User: The target is a Kelch motif protein from an unclassified Flavobacterium, possibly just one domain of it.

Target sequence: MDIEIWETEAELFSGLERPAITYHENIIYFFEDRKMFTYDLKAKQLKEYEIDLSLKYSSMYYYDNKLYIFGGRVETAYSNIASSKVYNIDLENFKNTEPVRTKIFKKEITLAKANE

Starting minibinder: NNLPKYRAMSEAELERELERLLRRARRAKSAKEKQRLKDEAEEVLIAASGRPISKRAFELFLRLEAIKDQ

Backbone model:
């Protein structure tokens, strides 16, 4: 059981090299190459999303309900080109996006009792 | 909290700090100490906000969060 959970975590890391990271309101955001992860510090819940932005080694910053992603390189099988664009993700729209995977690291039995 | 200390650290130093926290959390005997070390690791990632982190640092963080408290 523990080995299977560990291997699943390794699969989540597949393709990552140096994700951009930013933090806002109890959520850590990670981005690299069409993958966005959110880690909710209260729920201890990691979610993975697919994003139509193919960029590695970027930086990411939260401002005014958007995630700004900039710098880094666009990698294809045949090229590696520095990015000069600034992209943004509107978090209002993002909250309606379905994650492709979800993982809970710690069960909050007390939280579940308090919520009802 | 340790945020000013971690914000002064390089990417390599933050990765080593996560390694140290993970080793201590694996040896810790109490749920309280394990949770304290997880909280410190969360501060490391908060301090890294706006900078990239290595795949290894991300792996170390998630392994630390997976440590059972009991």
């Amino acid at each position: 059981m523990d080995i299977e959970i560990w291997e699943t975590e390794a699969e989540l890391f597949s393709g990552l090299e140096r994700p951009a990271i930013t933090y806002h309101e109890n959520i850590i955001y990670f981005f690299e190459d069409r993958k966005m992860f959110t880690y909710d510090l209260k729920a201890k819940q990691l979610k993975e999303y697919e994003i139509d932005l193919s960029l590695k080694y970027s930086s990411m910053y939260y401002y005014d309900n958007k995630l700004y992603i900039f710098g880094g390189r666009v990698e294809t099988a045949y090229s590696n080109i520095a990015s000069s664009k600034v992209y943004n993700i509107d978090l209002e729209n993002f909250k309606n996006t379905e994650p492709v995977r979800t993982k809970i690291f710690k069960k909050e039995i007390t939280l579940a009792k308090a919520n009802e | 909290n340790n945020l000013p200390k971690y914000r002064a650290m390089s990417e390599a130093e933050l990765e080593r700090e996560l390694e140290r926290l993970l080793r201590r959390a694996r040896r810790a005997k109490s749920a309280k100490e394990k949770q304290r070390l997880k909280d410190e690791a969360e501060e490391v990632l908060i301090a890294a906000s706006g900078r990239p982190i290595s795949k290894r640092a991300f792996e170390l963080f998630l392994r630390l969060e997976a440590i059972k408290d009991q």

Reply: All structures and binding effects here are computed estimates, and none has been tested by experiment.

User: Binder Arg51, in the loop between helices 3 and 4, only grazes target Ala20 and Ile21. Is arginine 51 to glutamine favourable for binding?

Reply: No, it is predicted to be unfavourable, so the parent stays. The variant cannot be placed reliably on the target, which arginine's faint contacts do not explain.

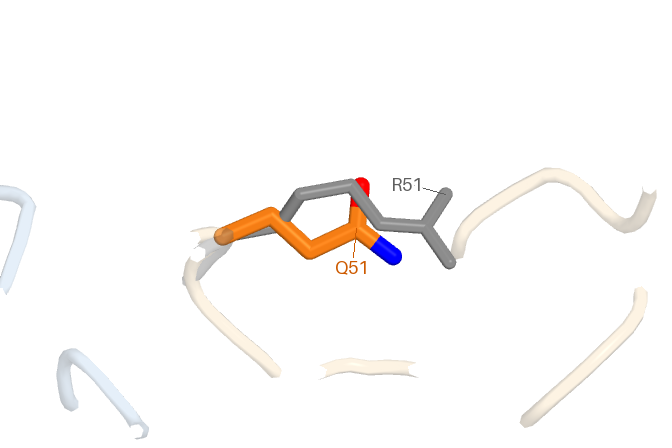
Arginine 51 to glutamine, with the old side chain gray and the new one orange; target residues, blue in other close-ups, are too distant to appear. These views use one predicted model apiece and draw its polar contacts as dashes; some don't hold up in repeat predictions, and the text doesn't count them.

User: Binder Glu11, in helix 2, forms a salt bridge with target Arg18. How does glutamate 11 to glutamine affect recognition?

Reply: Predicted recognition suffers, and Glu11 is kept. Gln11 merely brushes Arg18. Glutamine is similar in size but uncharged, so the lost charge pairing is the likely cost.

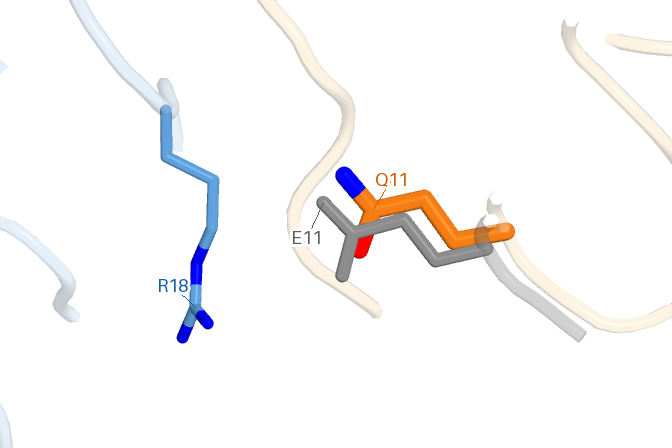
Glutamate 11 to glutamine, beside target Arg18.

User: Binder Glu65, in helix 4, hydrogen-bonds to target Tyr39 and lies against both it and Phe105. Which way does glutamate 65 to tryptophan shift affinity?

Reply: Sharply downward in the prediction, so the mutation is dropped. No dependable binding arrangement emerges. The bulky indole probably cannot fit where a slim, polar side chain meets the two target rings.

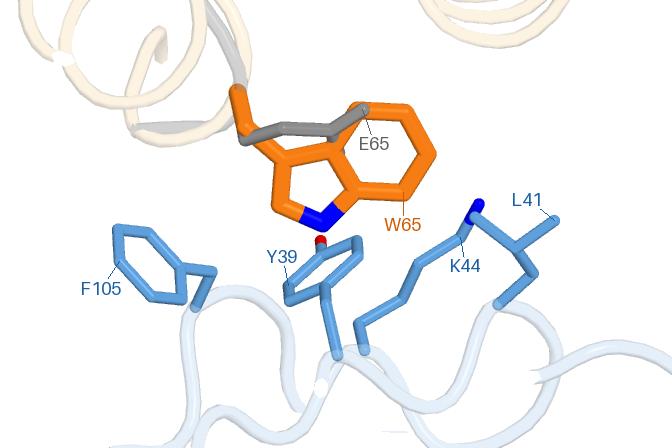
Glutamate 65 to tryptophan, overlaid on the parent's pose, with target Tyr39, Leu41, Lys44 and Phe105.

User: Binder Leu62, in helix 4, rests against target Phe13 and Phe105. Does leucine 62 to serine make it bind better?

Reply: No, it is expected to bind far worse, and the parent stands. Its position on the target becomes uncertain. A small, polar serine presumably leaves both phenylalanines without a hydrophobic partner.

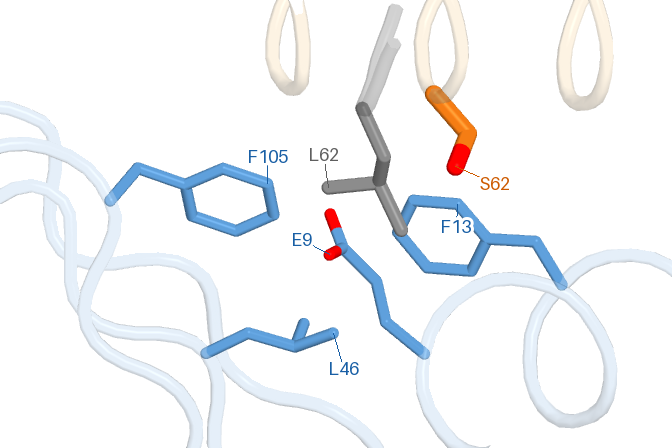
Leucine 62 to serine, with target Glu9, Phe13, Leu46 and Phe105.

User: Starting from that same leucine and its two phenylalanine contacts, is leucine 62 to valine an improvement over the parent?

Reply: Yes, a predicted improvement, and this variant becomes the parent. Val62 keeps both contacts and adds target Leu12. Elsewhere, binder Asp69 trades its salt bridge with target Lys106 for contact with Lys107. Valine stays hydrophobic, unlike serine, and its compact shape may let the helix settle more snugly.

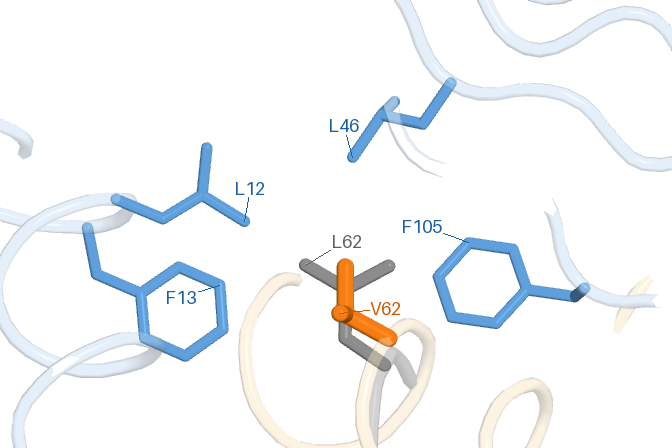
Leucine 62 to valine, with target Leu12, Phe13, Leu46 and Phe105.

User: Binder Glu59, in helix 4, leans on target Phe13. Would glutamate 59 to threonine be a favourable change?

Reply: No, it is modelled as strongly unfavourable and is left behind. Thr59 still meets Phe13, while binder Asp69 loses target Lys107. That hardly explains so large a drop, though a short, branched side chain may suit this helical position less well than a long one.

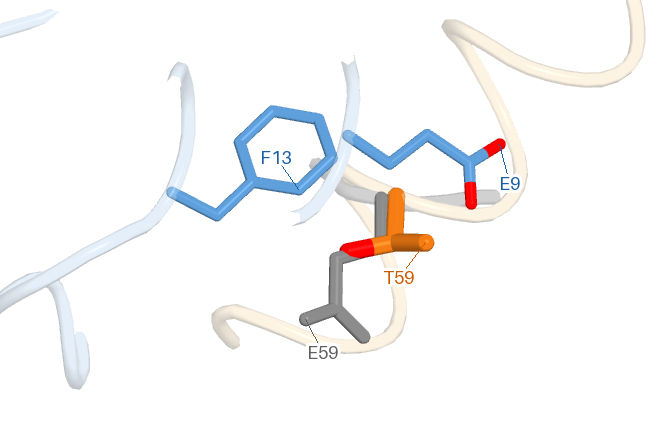
Glutamate 59 to threonine, with target Glu9 and Phe13.

User: Binder Pro52, in the loop before helix 4, sits against target Arg18. What does proline 52 to leucine do to recognition?

Reply: Recognition suffers badly in the model, so the parent is unchanged. The binder docks differently, and Leu52 finds no lasting contact with the target. A larger hydrophobic side chain may be hard to accommodate where this loop approaches the target.

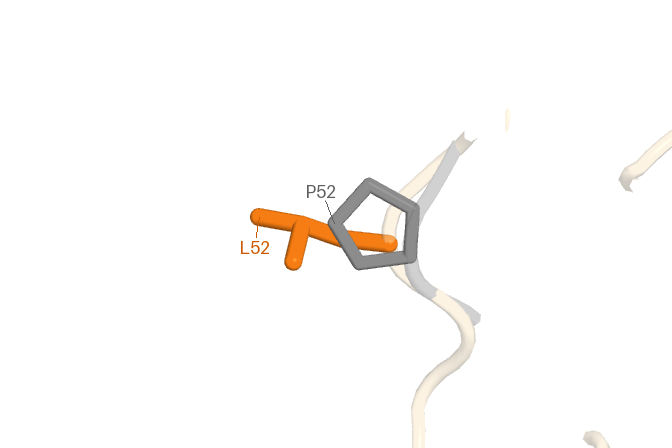
Proline 52 to leucine, with the parent overlaid on the variant's pose and no target residue near enough to draw.

User: Binder Ile53, in the same loop, makes a backbone hydrogen bond with target Pro19 and nestles against Ile21 and Phe30. Where does isoleucine 53 to tyrosine send affinity?

Reply: Predicted affinity falls steeply, and Ile53 stays. The modelling yields no trustworthy complex. Tyrosine's long ring and hydroxyl probably overfill this hydrophobic site, which could also pull the backbones apart.

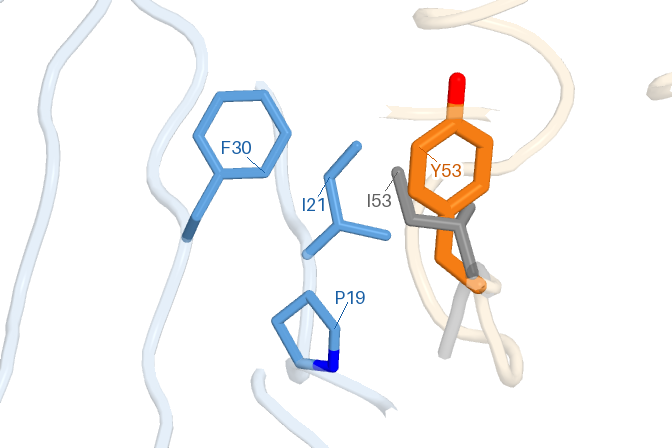
Isoleucine 53 to tyrosine, with target Pro19, Ile21 and Phe30.

User: Binder Gln70, the C-terminal residue, has no consistent contact with the target. Does glutamine 70 to arginine strengthen binding?

Reply: No, computed binding stays about the same, and the parent is retained. Arg70 makes no persistent contact either, so its added charge seems to find no stable partner.

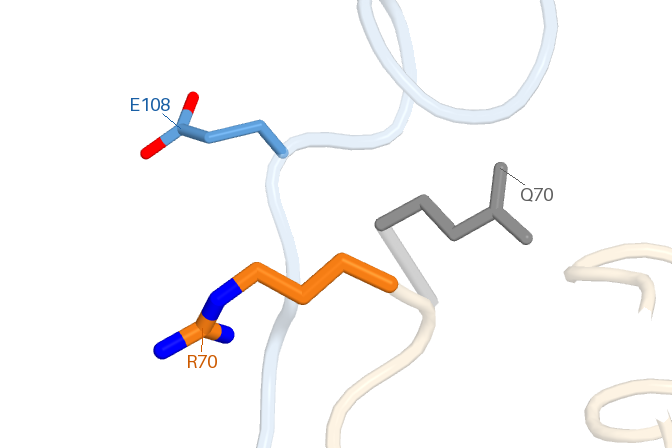
Glutamine 70 to arginine, with target Glu108.

User: Binder Phe61, in helix 4, lies against target Tyr39. Does the phenylalanine 61 to tryptophan variant improve on the parent?

Reply: No, it is a large predicted step backward, and Phe61 remains. Trp61 still touches Tyr39, so the contacts do not account for the result. The larger ring may crowd its neighbours without reaching any new partner.

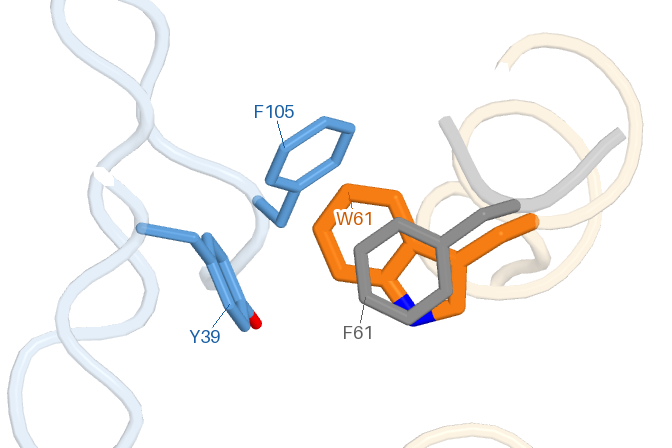
Phenylalanine 61 to tryptophan, with target Tyr39 and Phe105.

User: Back at binder Glu59, which rests on target Phe13, is glutamate 59 to aspartate favourable?

Reply: No, the prediction is unfavourable, though less so than for threonine, and Glu59 stays. Asp59 only skims Phe13. Binder Ile53 gains packing with target Pro19, but binder Asp69 again loses Lys107. Since aspartate keeps the charge, glutamate's extra length probably matters.

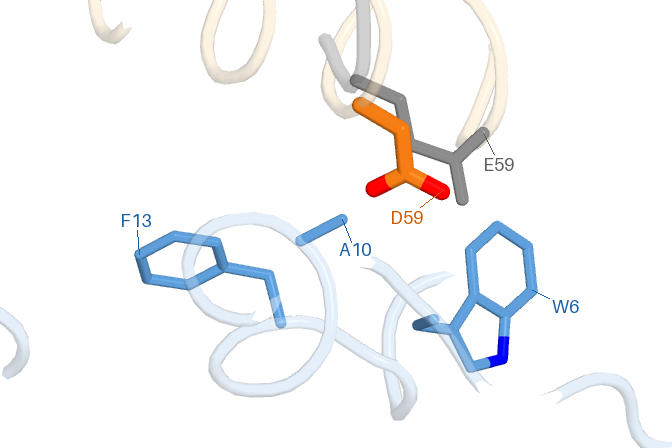
Glutamate 59 to aspartate, with target Trp6, Ala10 and Phe13.

User: Binder Glu65 still has its hydrogen bond to target Tyr39 and its packing with Tyr39 and Phe105. How does glutamate 65 to glutamine affect recognition?

Reply: Predicted recognition improves, making this the new parent, with Val62 and Gln65. Glutamine preserves all of those contacts. In helix 3, binder Asp39 gains a salt bridge with target Lys44, and binder Glu42 now hydrogen-bonds to and presses against target Tyr39. Glutamine keeps the slim shape that tryptophan lacks, and removing the charge may make it easier for Glu42 to approach the same tyrosine.

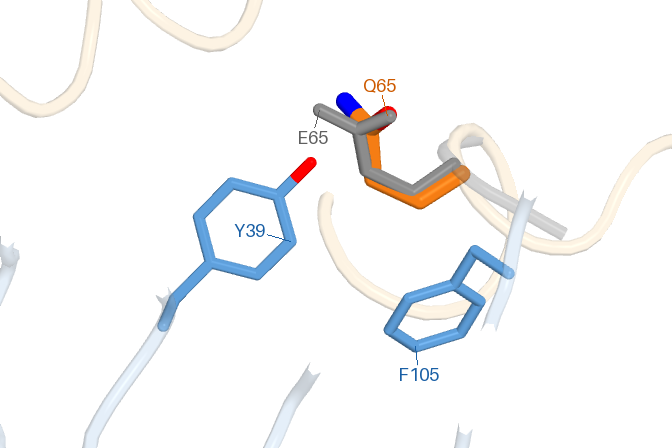
Glutamate 65 to glutamine, with target Tyr39 and Phe105.

User: Binder Gln70 still has no regular partner on the target. Which way does glutamine 70 to asparagine move affinity?

Reply: In neither direction; predicted affinity is essentially unchanged, and the parent keeps Gln70. Asn70 makes only glancing contact with target Lys107. Together with the arginine result, this suggests the terminal side chain contributes little.

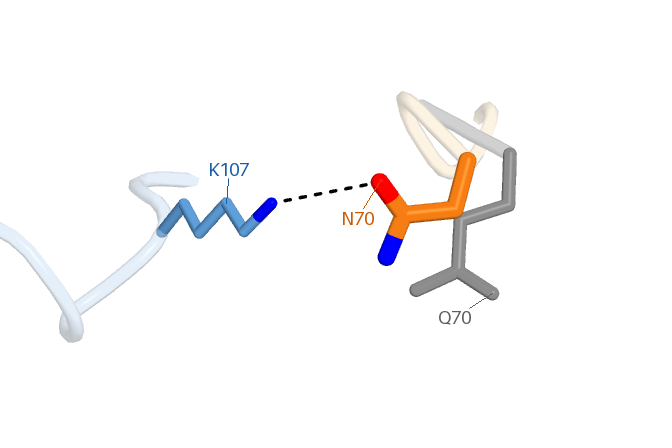
Glutamine 70 to asparagine, with target Lys107.

User: Binder Gly50, in the loop after helix 3, shares a backbone hydrogen bond with target Ile21. Does glycine 50 to valine give better binding?

Reply: No, modelled binding is much worse, so Gly50 stays. Val50 no longer holds contact with the target, and binder Ser49 loses its hydrogen bonds to target Thr22 and the Tyr23 backbone. Glycine's lack of a side chain and its backbone freedom probably let the loop lie close to the target strand.

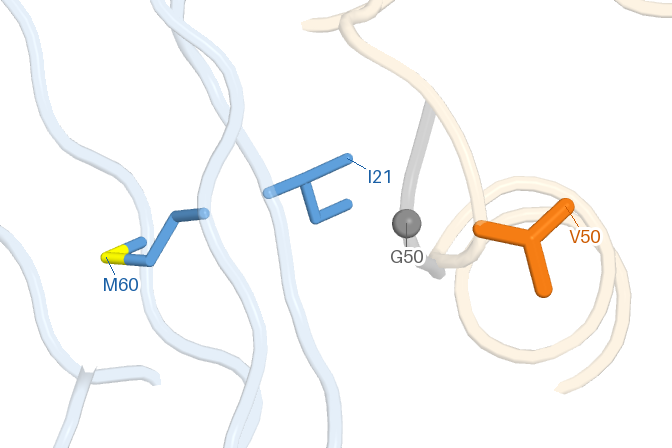
Glycine 50 to valine, with target Ile21 and Met60.

User: Returning to binder Pro52, which sits against target Arg18, is proline 52 to serine an improvement over the parent?

Reply: Yes, the prediction improves, and Ser52 joins Val62 and Gln65 in the new parent. Serine itself only lightly touches target Arg18, Pro19, Ala20 and Ile21. However, binder Ala48 now meets Ile21, and binder Arg51 forms a backbone hydrogen bond with it. The likely benefit is a loop freed to settle against the strand. Leucine also removes the proline ring, so being small or polar seems to matter too.

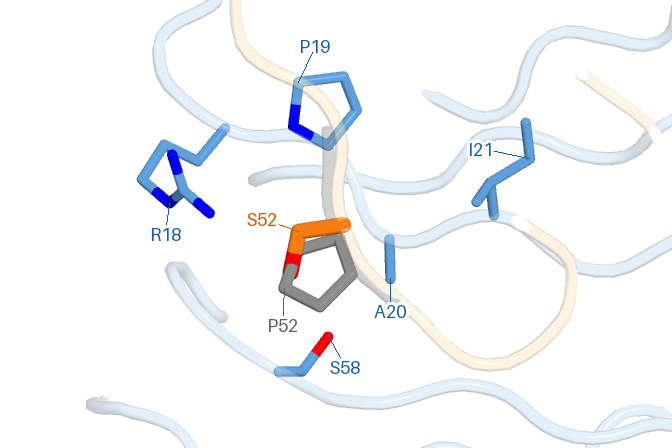
Proline 52 to serine, with target Arg18, Pro19, Ala20, Ile21 and Ser58.

User: Binder Ser49, in that loop, touches target Thr22 and hydrogen-bonds to it and to the Tyr23 backbone. Is serine 49 to leucine favourable?

Reply: No, it is predicted to be highly unfavourable, and Ser49 is kept. The variant has no convincing placement on the target. Leucine removes the hydroxyl and adds bulk, probably disrupting a close, polar fit.

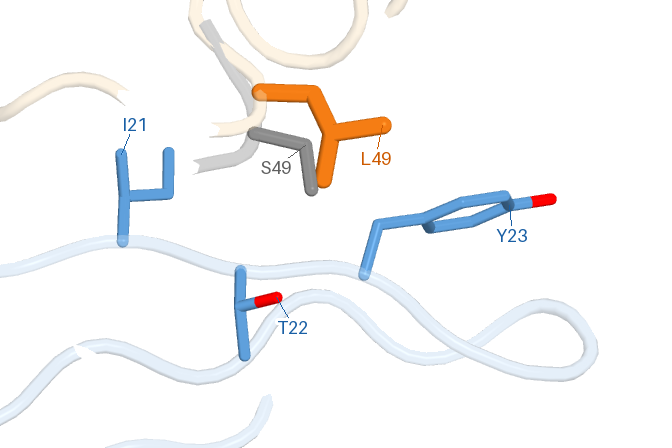
Serine 49 to leucine, with target Ile21, Thr22 and Tyr23.

User: Binder Gln35, in helix 3, just brushes target Lys44. What does glutamine 35 to glutamate do for recognition?

Reply: Predicted recognition looks essentially the same, so the parent stands. Glu35 has no sustained target contact, although binder Ser52 lies more firmly against target Arg18. The new charge may be too far out to pair with Lys44, which binder Asp39 and Glu42 already engage.

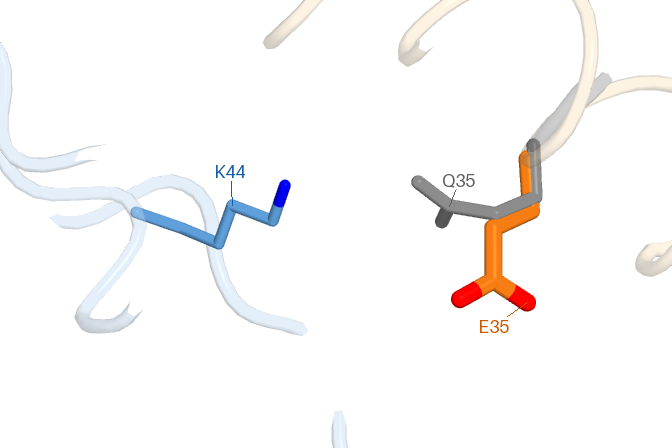
Glutamine 35 to glutamate, with target Lys44.

User: Which design comes out best overall?

Reply: The one combining leucine 62 to valine, glutamate 65 to glutamine and proline 52 to serine. It is predicted to bind far better than the starting design, with a confidently modelled interface.

Final sequence: NNLPKYRAMSEAELERELERLLRRARRAKSAKEKQRLKDEAEEVLIAASGRSISKRAFELFVRLQAIKDQ

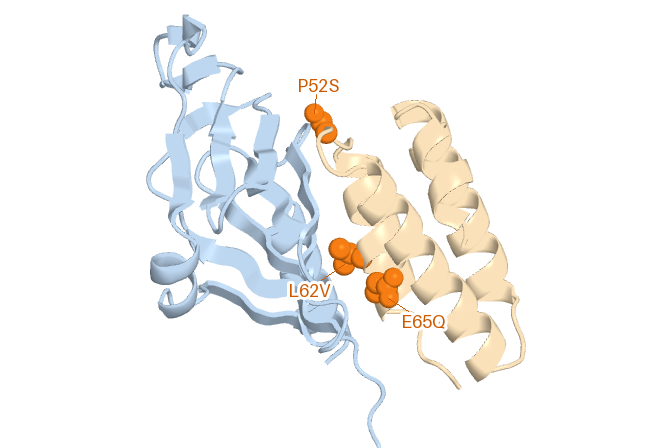
The final complex, with the target pale blue, the binder pale orange and the side chains that differ from the start as orange spheres.

User: What does this target want from a binder?

Reply: The predictions favour closely sized side chains over the target's hydrophobic surface. In binder helix 4, that means compact, hydrophobic Val62 against target Leu12, Phe13 and Phe105, the long Glu59 beside Phe13, and Phe61 and slim, neutral Gln65 against Tyr39. Binder Leu45, Ile46, Lys55, Phe58 and Ala66 also contribute packing, though no variant tests them.

The predictions also favour a loop that hugs target residues 19 to 23. Binder Ser49 supplies a small polar group, Gly50, Arg51 and Ile53 make backbone hydrogen bonds, and a small serine at 52 appears to ease the fit. Ile53 also anchors the loop against target Ile21 and Phe30. Acidic binder residues meet the target's positive charges, with Glu11 at Arg18, and Asp39 and Glu42 at Lys44. Binder positions 35 and 70 seem indifferent to the mutations tried.

The changes the models disfavour are added bulk at binder positions 49, 50, 52, 53, 61 and 65, a small polar residue at 62, a shorter side chain at 59, and glutamine in place of Glu11 or Arg51.